Interviewer: Which surface of the target, a DUF2147 domain-containing protein from Hyphomicrobiaceae, does this nanobody cover?

The target sequence is MPIGRKNPMQMAMTGLLPNRMKTLFVTTLSCLILYGSHVFASGDISGVWLDDSGKGAIEVKACGSSMCGYIVWLKNANGRNGKPLIDRLNPEASRRNKPICGLQVIGQLKPQQDGSWDKGWIYDPKKGKAFDVEVRRLSQDGLQVKGYLGMKFLSETFVWRRIEGDFARCQVTQ

The starting nanobody is EVQLVESGGGLVQAGGSLRLSCVASGITLSKQQAAWYRQPPGNERDWVATIIREDTVYADSVKGRFTVSRDNAKNTLYLQMNSLEPEDTATYYCWDKKNKIWGQGTLVTVSS

The two are predicted to dock like this:
């Protein structure tokens, strides 16, 4: 019987392992390290961003390996009687007395290979509803925020503007 | 018929200026969010600038050179383009977020 099982691909793998696999392993390890650095290169979306209404600012910052977002300013943080606006439309009754100022409204954003952050949630306290969210840095001062329901063709896209300087930040309460 | 119509494109030498207009008909331009995009020859459509109510945000490549504005009484979105560079050569489109519609585009060519 001919040695038909010694194909060039198997012989190249076995015959090269002692010498070239050490070199290829080192080269492959170096390439994997560089490739892993590309995975960590998702765009930096941290900062304080004025939302599309101009009535709220959201601070986006790291929360473990994810990115999260918190309301840090509201144009009108209080109702008519001077009391804080609360999350009264929240589907979870136990959360309805929490102030909207300081509320977490973005969570669980995961870095993507294309430089975006995706698969997170965004909560709209005015509707009492959450949506899926993708966030992408457009420029030094521009942030794209895309809310969607399951599939991206059912989506709404917003641009938020970076803000800096002093403003009356929401007080964080426990 | 509902449409957005861009105008004001043309040939200009590097360092020159152009003002693009986008007139809406059959709809009212959103007071919330409208934008300019551009498509360089043979490339994908790129974001240029957004106006969010009265606030503006720009792509880094155009910040300081381009100014977006809106005249609600004329139902018109503008893009003032100054200090034009050959890399600004593209077809420019306006977009209205509320109605989710694009204009037909206006070509800007910047020569050296």

Designer: It covers the target's strands around S139 and from E156 to R161, plus loops around D52 and D141. Numbering runs sequentially along each chain, not by an antibody scheme. All structures and binding effects here come from computation, not measurement.

Interviewer: The first mutant combines V57W and A59T in CDR2. V57 rests against the target's D141, and A59 grazes its S139. What happens?

Designer: Predicted binding is much weaker, and the model cannot place the binder reliably. Added bulk may be responsible, but neither edit is isolated. The starting design remains the current lead.

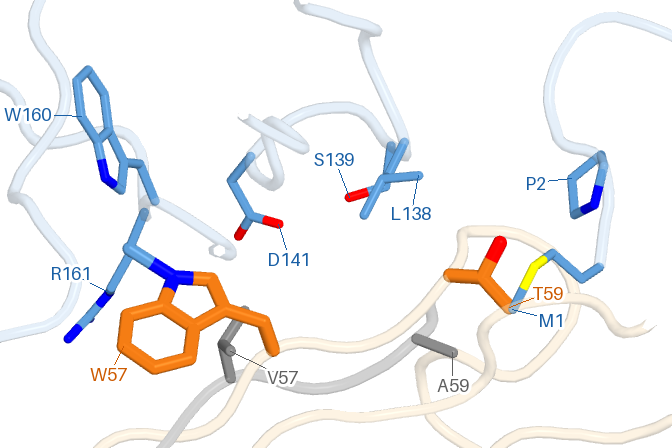
V57W and A59T near the target's S139 and D141, with old side chains gray, new ones orange and target residues blue. Here and below, any dashes link polar atoms that lie close in one sampled model; the text counts only contacts that most of the models share.

Interviewer: What about D55G? This CDR2 aspartate forms a salt bridge with the target's R161.

Designer: Predicted affinity increases, making this the current lead. G55 only brushes R161, and binder contacts with D52 and D141 fade, but its Q33 now reaches V159, W47 reaches S139, and E54 reaches G54. Glycine's flexibility may let the loop settle better.

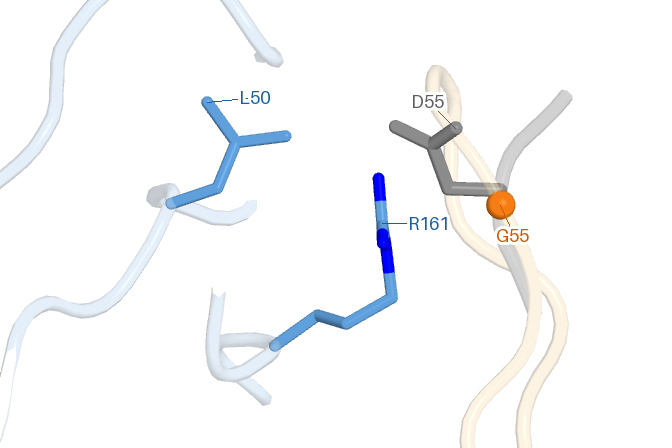
D55G beside the target's L50 and R161.

Interviewer: Next come I52L and Y58V in CDR2. I52 lightly touches the target's D51, D52, V159 and R161, while Y58's backbone hydrogen-bonds to S139.

Designer: Predicted binding is stronger, so both edits join the current lead. L52 sits against V159, V58 keeps the backbone bond, and the binder's V57 trades V159 for G142. Leucine may fit that nonpolar spot better, though either edit could be responsible.

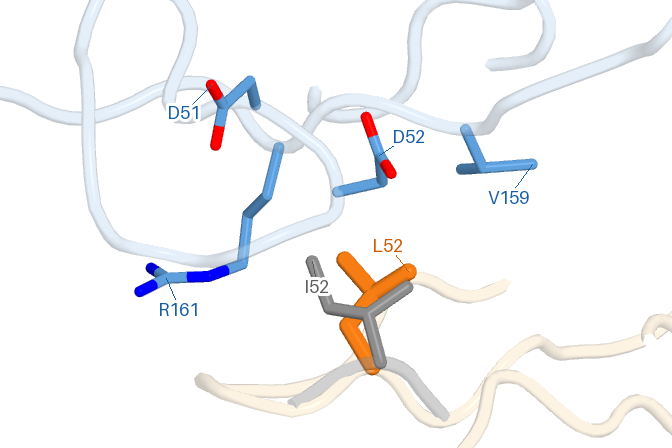
I52L among the target's D51, D52, V159 and R161.

Interviewer: And E54Y? In CDR2, E54 lies against the target's L50 and G54, and its backbone hydrogen-bonds to R161.

Designer: Predicted affinity is essentially unchanged, so the current lead stays. Tyrosine spreads across L50 through G54 and R161, hydrogen-bonding to the backbone of L50 and D51, while the binder's V57 loses G142. A broader footprint alone is apparently not enough.

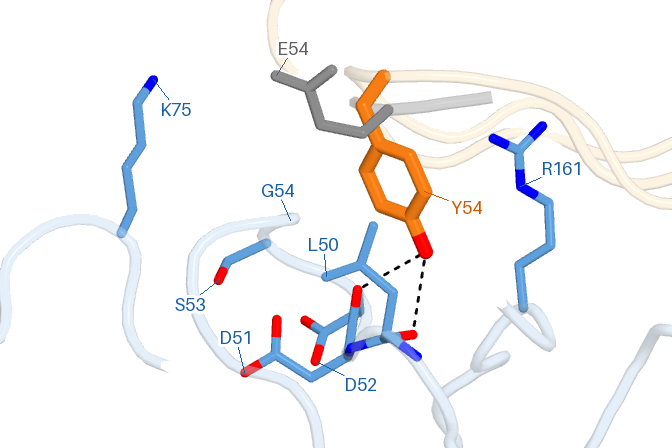
E54Y with the target's L50 through G54 and R161.

Interviewer: How does A59L fare, given that A59 only skims the target's S139?

Designer: Predicted binding is about the same, and the edit is set aside. Leucine brushes L138 and S139, and the binder's D60 settles against Q140, probably too marginal a gain to matter alone.

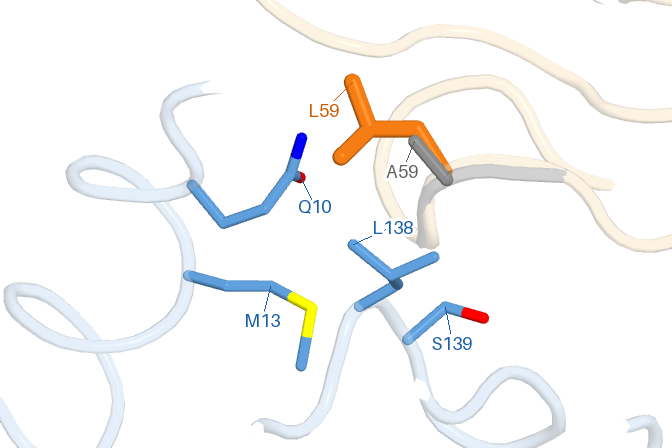
A59L near the target's L138 and S139, with the old binder overlaid on the new pose.

Interviewer: In CDR3, K100 forms a salt bridge with the target's E156. What does K100P do?

Designer: Predicted affinity decreases. Proline makes no lasting target contact, although the binder's K97 gains a hydrogen bond to T157's backbone. Losing the charge pair is the likely cost, perhaps along with proline's rigidity.

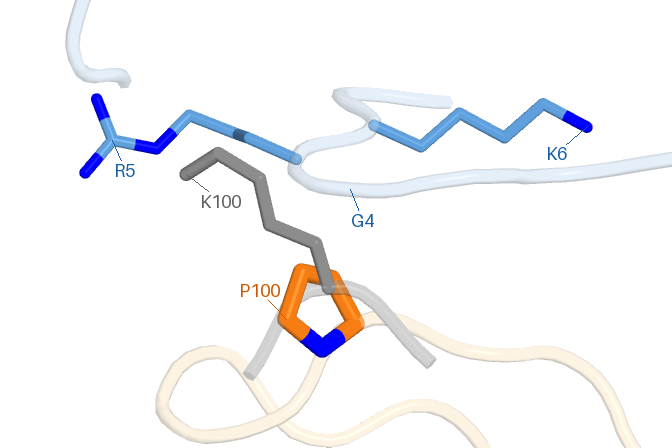
K100P with the target's G4, R5 and K6, the old binder overlaid on the new pose.

Interviewer: What about G55S, where glycine makes only glancing contact with the target's R161?

Designer: Predicted binding is far weaker. Serine hydrogen-bonds to R161, but the binder's E54 loses both its backbone bond to R161 and its contact with G54, and V57 leaves G142. As with aspartate, a side chain here seems to engage R161 at its neighbours' expense.

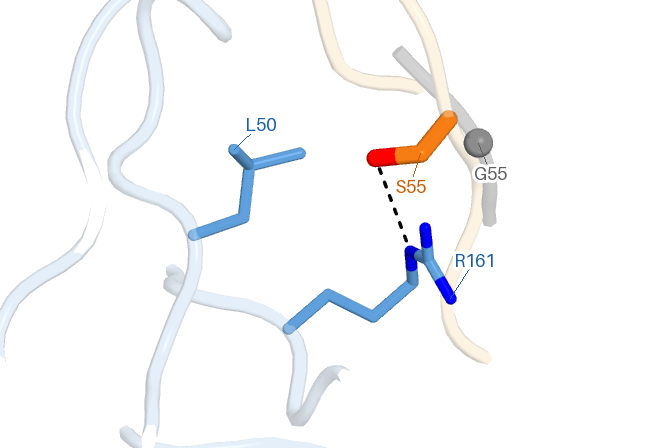
G55S beside the target's L50 and R161.

Interviewer: L52D puts a charge where leucine rests on the target's V159. With what result?

Designer: Predicted affinity holds level, and leucine stays. Aspartate forms a salt bridge with R161, and the binder's Q33 hydrogen-bonds to V159's backbone. However, its E54 loses the bond to R161 and W47 leaves S139, so gains and losses plausibly cancel.

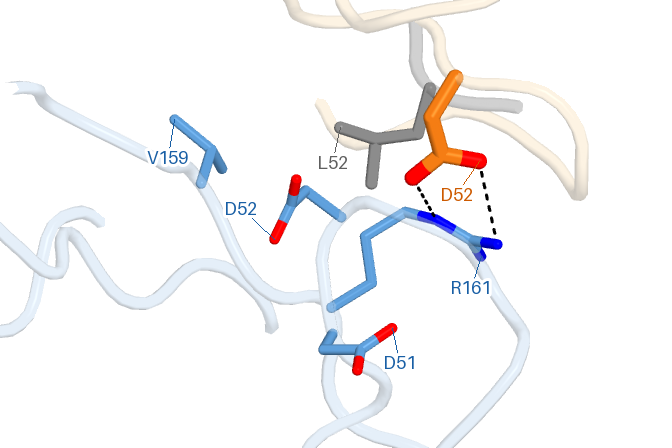
L52D among the target's D51, D52, V159 and R161.

Interviewer: Take Q33V in CDR1 with R53Q in CDR2. Q33 contacts the target's V159, and R53 its S53.

Designer: There is no real change in predicted binding, so neither is kept. V33 merely grazes the target's D52, which the binder's L52 now contacts, and Q53 still meets S53. That contact evidently does not require arginine.

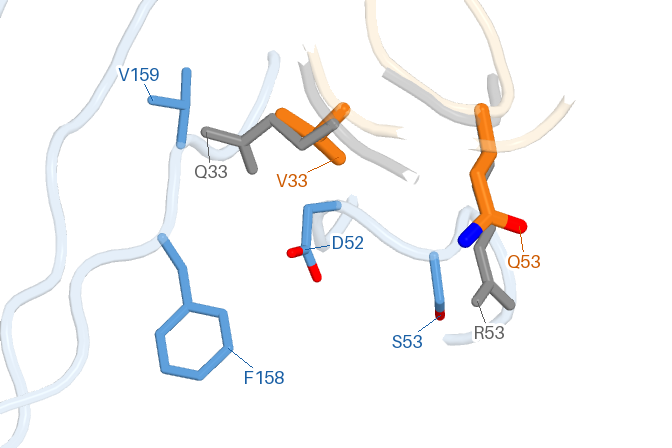
Q33V and R53Q near the target's D52, S53 and V159.

Interviewer: And E54S, replacing the glutamate that lies against the target's L50 and G54?

Designer: Predicted binding is weaker. Serine keeps the backbone bond to R161 but loses those other contacts, and the binder's Q33 slips off V159. It is probably too short to cover this patch.

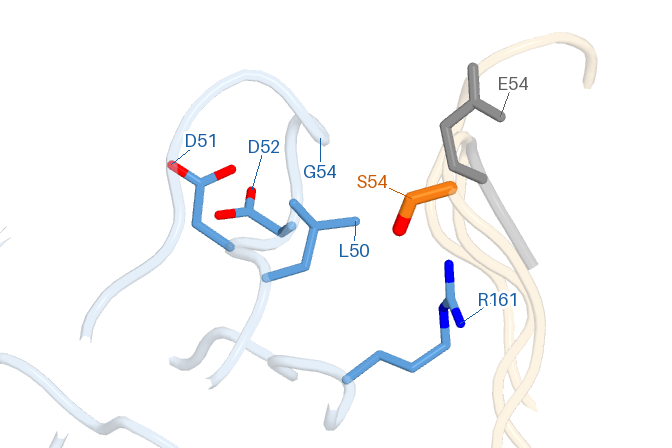
E54S near the target's L50, G54 and R161, with the old binder overlaid on the new pose.

Interviewer: Suppose E54Y and A59L come together, again starting from E54 against the target's L50 and G54, and A59 skimming S139.

Designer: Predicted affinity increases, and the pair enters the current lead. Y54 covers L50 through G54 and R161, L59 brushes L138 and S139, and the binder's D60 meets Q140. Neither edit helps alone. V57 keeps its hold on G142 this time, which may contribute, but the contacts do not fully explain the gain.

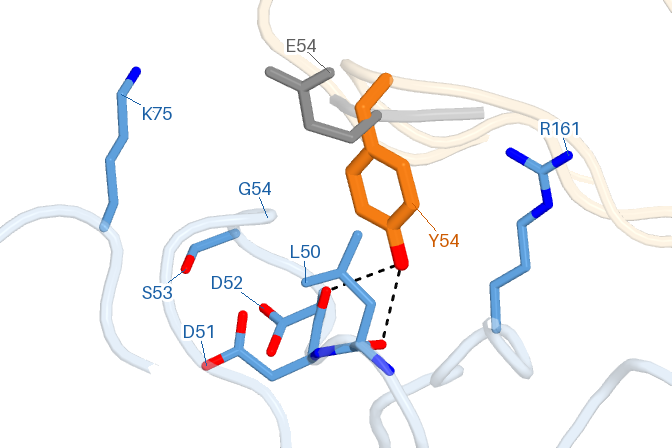
E54Y in the double mutant, with the target's L50 through G54 and R161.

Interviewer: What of Q33Y with G55N? Q33 now only brushes the target's D52 and V159, and G55 its R161.

Designer: Predicted affinity decreases sharply, and no dependable binding arrangement emerges. The serine result makes the loss of glycine a suspect, but the tyrosine could also be at fault.

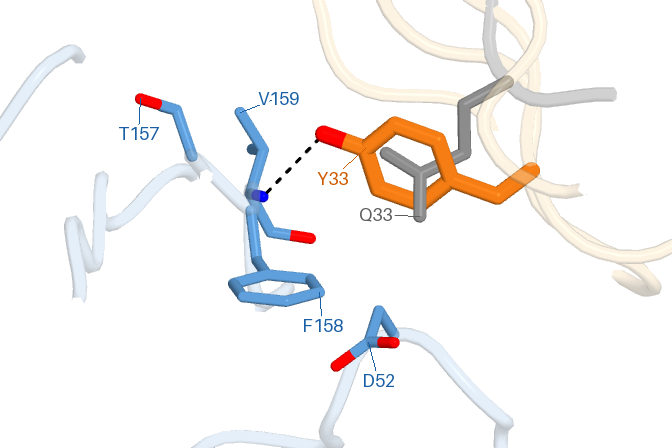
Q33Y near the target's D52, T157, F158 and V159.

Interviewer: In CDR3, K97 forms a salt bridge with the target's E156 and leans on F158. How does K97F do?

Designer: Predicted binding is comparable, so the current lead stands. The ring lies against T157 and V159, and the binder's Q33 hydrogen-bonds to T157's backbone. These gains seem to offset the lost salt bridge.

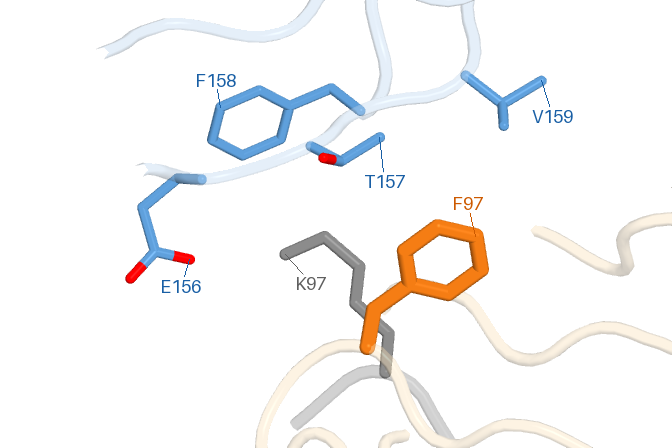
K97F beside the target's E156 through V159.

Interviewer: And Y54G? That tyrosine covers the target's L50 through G54 and R161, with hydrogen bonds to the L50 and D51 backbone.

Designer: Predicted binding is much weaker. Glycine makes only a backbone bond to R161. Together with serine, this suggests that position 54 needs a side chain long enough to reach across the loop.

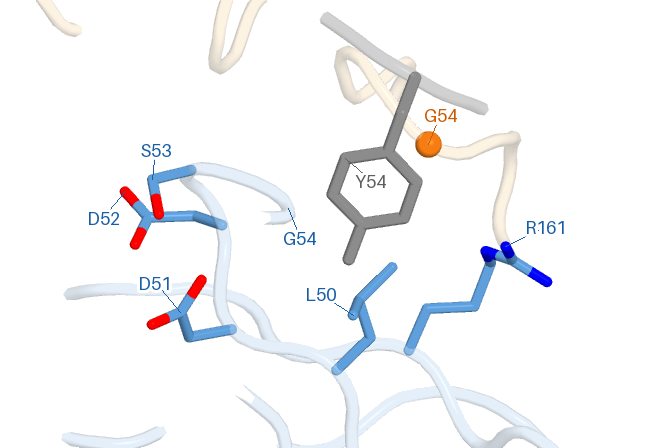
Y54G with the target's L50 through G54 and R161.

Interviewer: L52 now sits loosely by the target's D52, V159 and R161. What follows from L52F?

Designer: A large decrease in predicted affinity. Phenylalanine presses against those residues, but the binder shifts, and its Y54 loses the bond to L50 and the contact with D52. The ring is probably too bulky for a space that accepts leucine or aspartate.

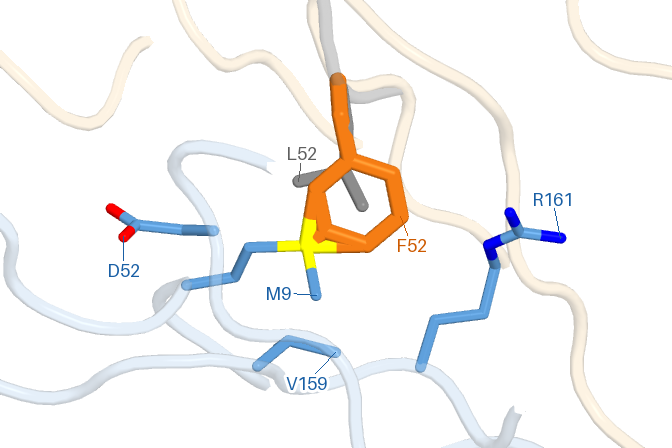
L52F near the target's D52, V159 and R161, with the old binder overlaid on the new pose.

Interviewer: How about T56A in CDR2, where threonine's backbone hydrogen-bonds to the target's R161?

Designer: Predicted binding is far weaker. The bond disappears, leaving alanine with only faint contact to R161. Since alanine has the same backbone atoms, threonine's branched side chain may be what holds them in position.

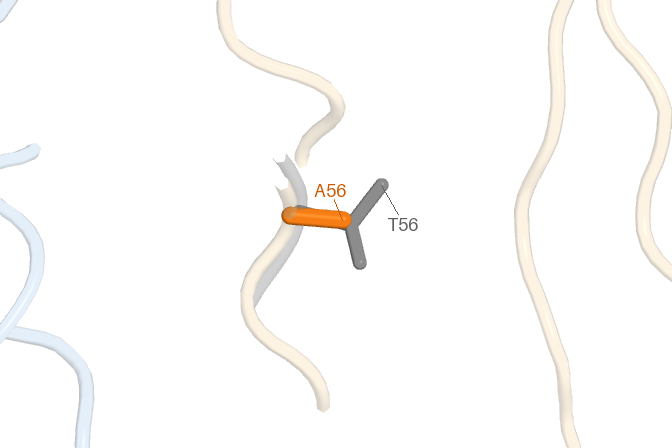
T56A, with no target residue close enough to be drawn.

Interviewer: Consider Y54W with G55V. Y54 spans the target's loop around D52, and G55 grazes R161.

Designer: Predicted affinity decreases steeply, and the binder has no trustworthy placement. Valine may restrict the backbone, or tryptophan may not fit. This mutant cannot separate the two.

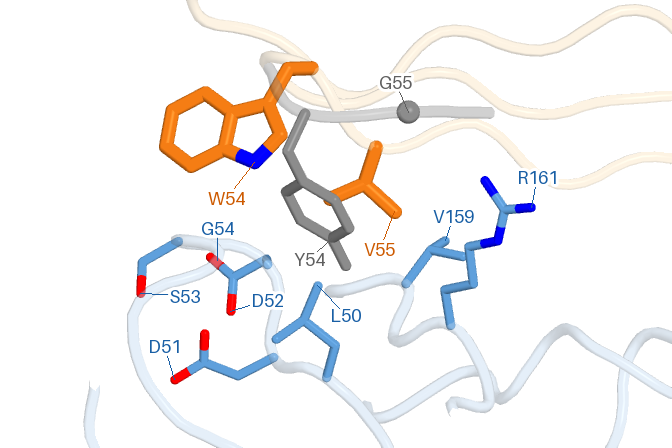
Y54W and G55V near the target's L50 through G54, V159 and R161.

Interviewer: What about K97Y, replacing the lysine that pairs with the target's E156 and touches F158?

Designer: Predicted binding is stronger, and this becomes the current lead. Tyrosine rests against T157 and V159, just as phenylalanine does. Its hydroxyl may suit a partly exposed site, but the contacts do not explain the difference.

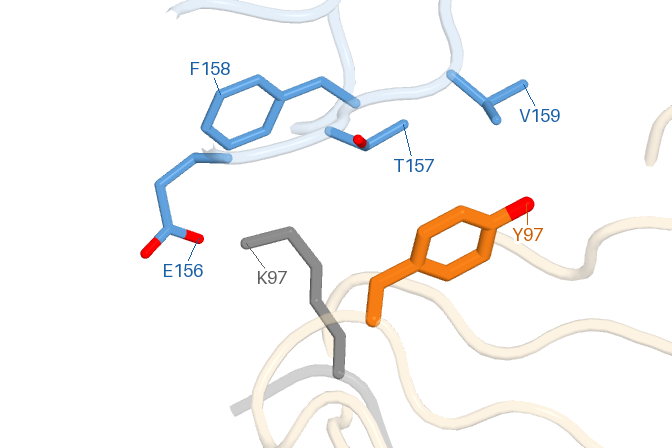
K97Y beside the target's E156 through V159.

Interviewer: Which design is best overall?

Designer: That last mutant, carrying I52L, E54Y, D55G, Y58V, A59L and K97Y. Its predicted binding is much stronger than the starting design's, and its interface is modelled with confidence.

Its sequence is EVQLVESGGGLVQAGGSLRLSCVASGITLSKQQAAWYRQPPGNERDWVATILRYGTVVLDSVKGRFTVSRDNAKNTLYLQMNSLEPEDTATYYCWDYKNKIWGQGTLVTVSS

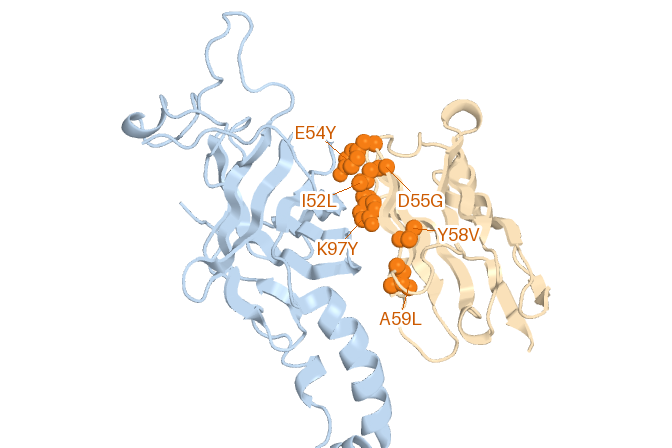
The final complex, with the target pale blue, the binder pale orange and side chains that differ from the start as orange spheres.

Interviewer: So what does this target want from a binder?

Designer: The predictions favor a CDR2 with a long side chain at 54 to cover the target's L50 through G54, here tyrosine paired with L59. They also favor glycine at 55, threonine at 56 for the backbone bond to R161, and a medium-sized residue at 52. In CDR3, they favor tyrosine at 97 against T157 and V159, and lysine at 100 opposite E156.

Around that core, the binder's Q33 hydrogen-bonds to the backbone of T157 and V159, and its T50 meets V159. Its W47, V57, V58, D60 and K63 hold the stretch from L138 to G142, with K63 pairing with D141, though none of these is tested alone.

The predictions argue against shrinking positions 54 or 56, adding a side chain at 55, or placing phenylalanine at 52 or proline at 100. A new contact is not worth having if it dislodges the neighbouring ones.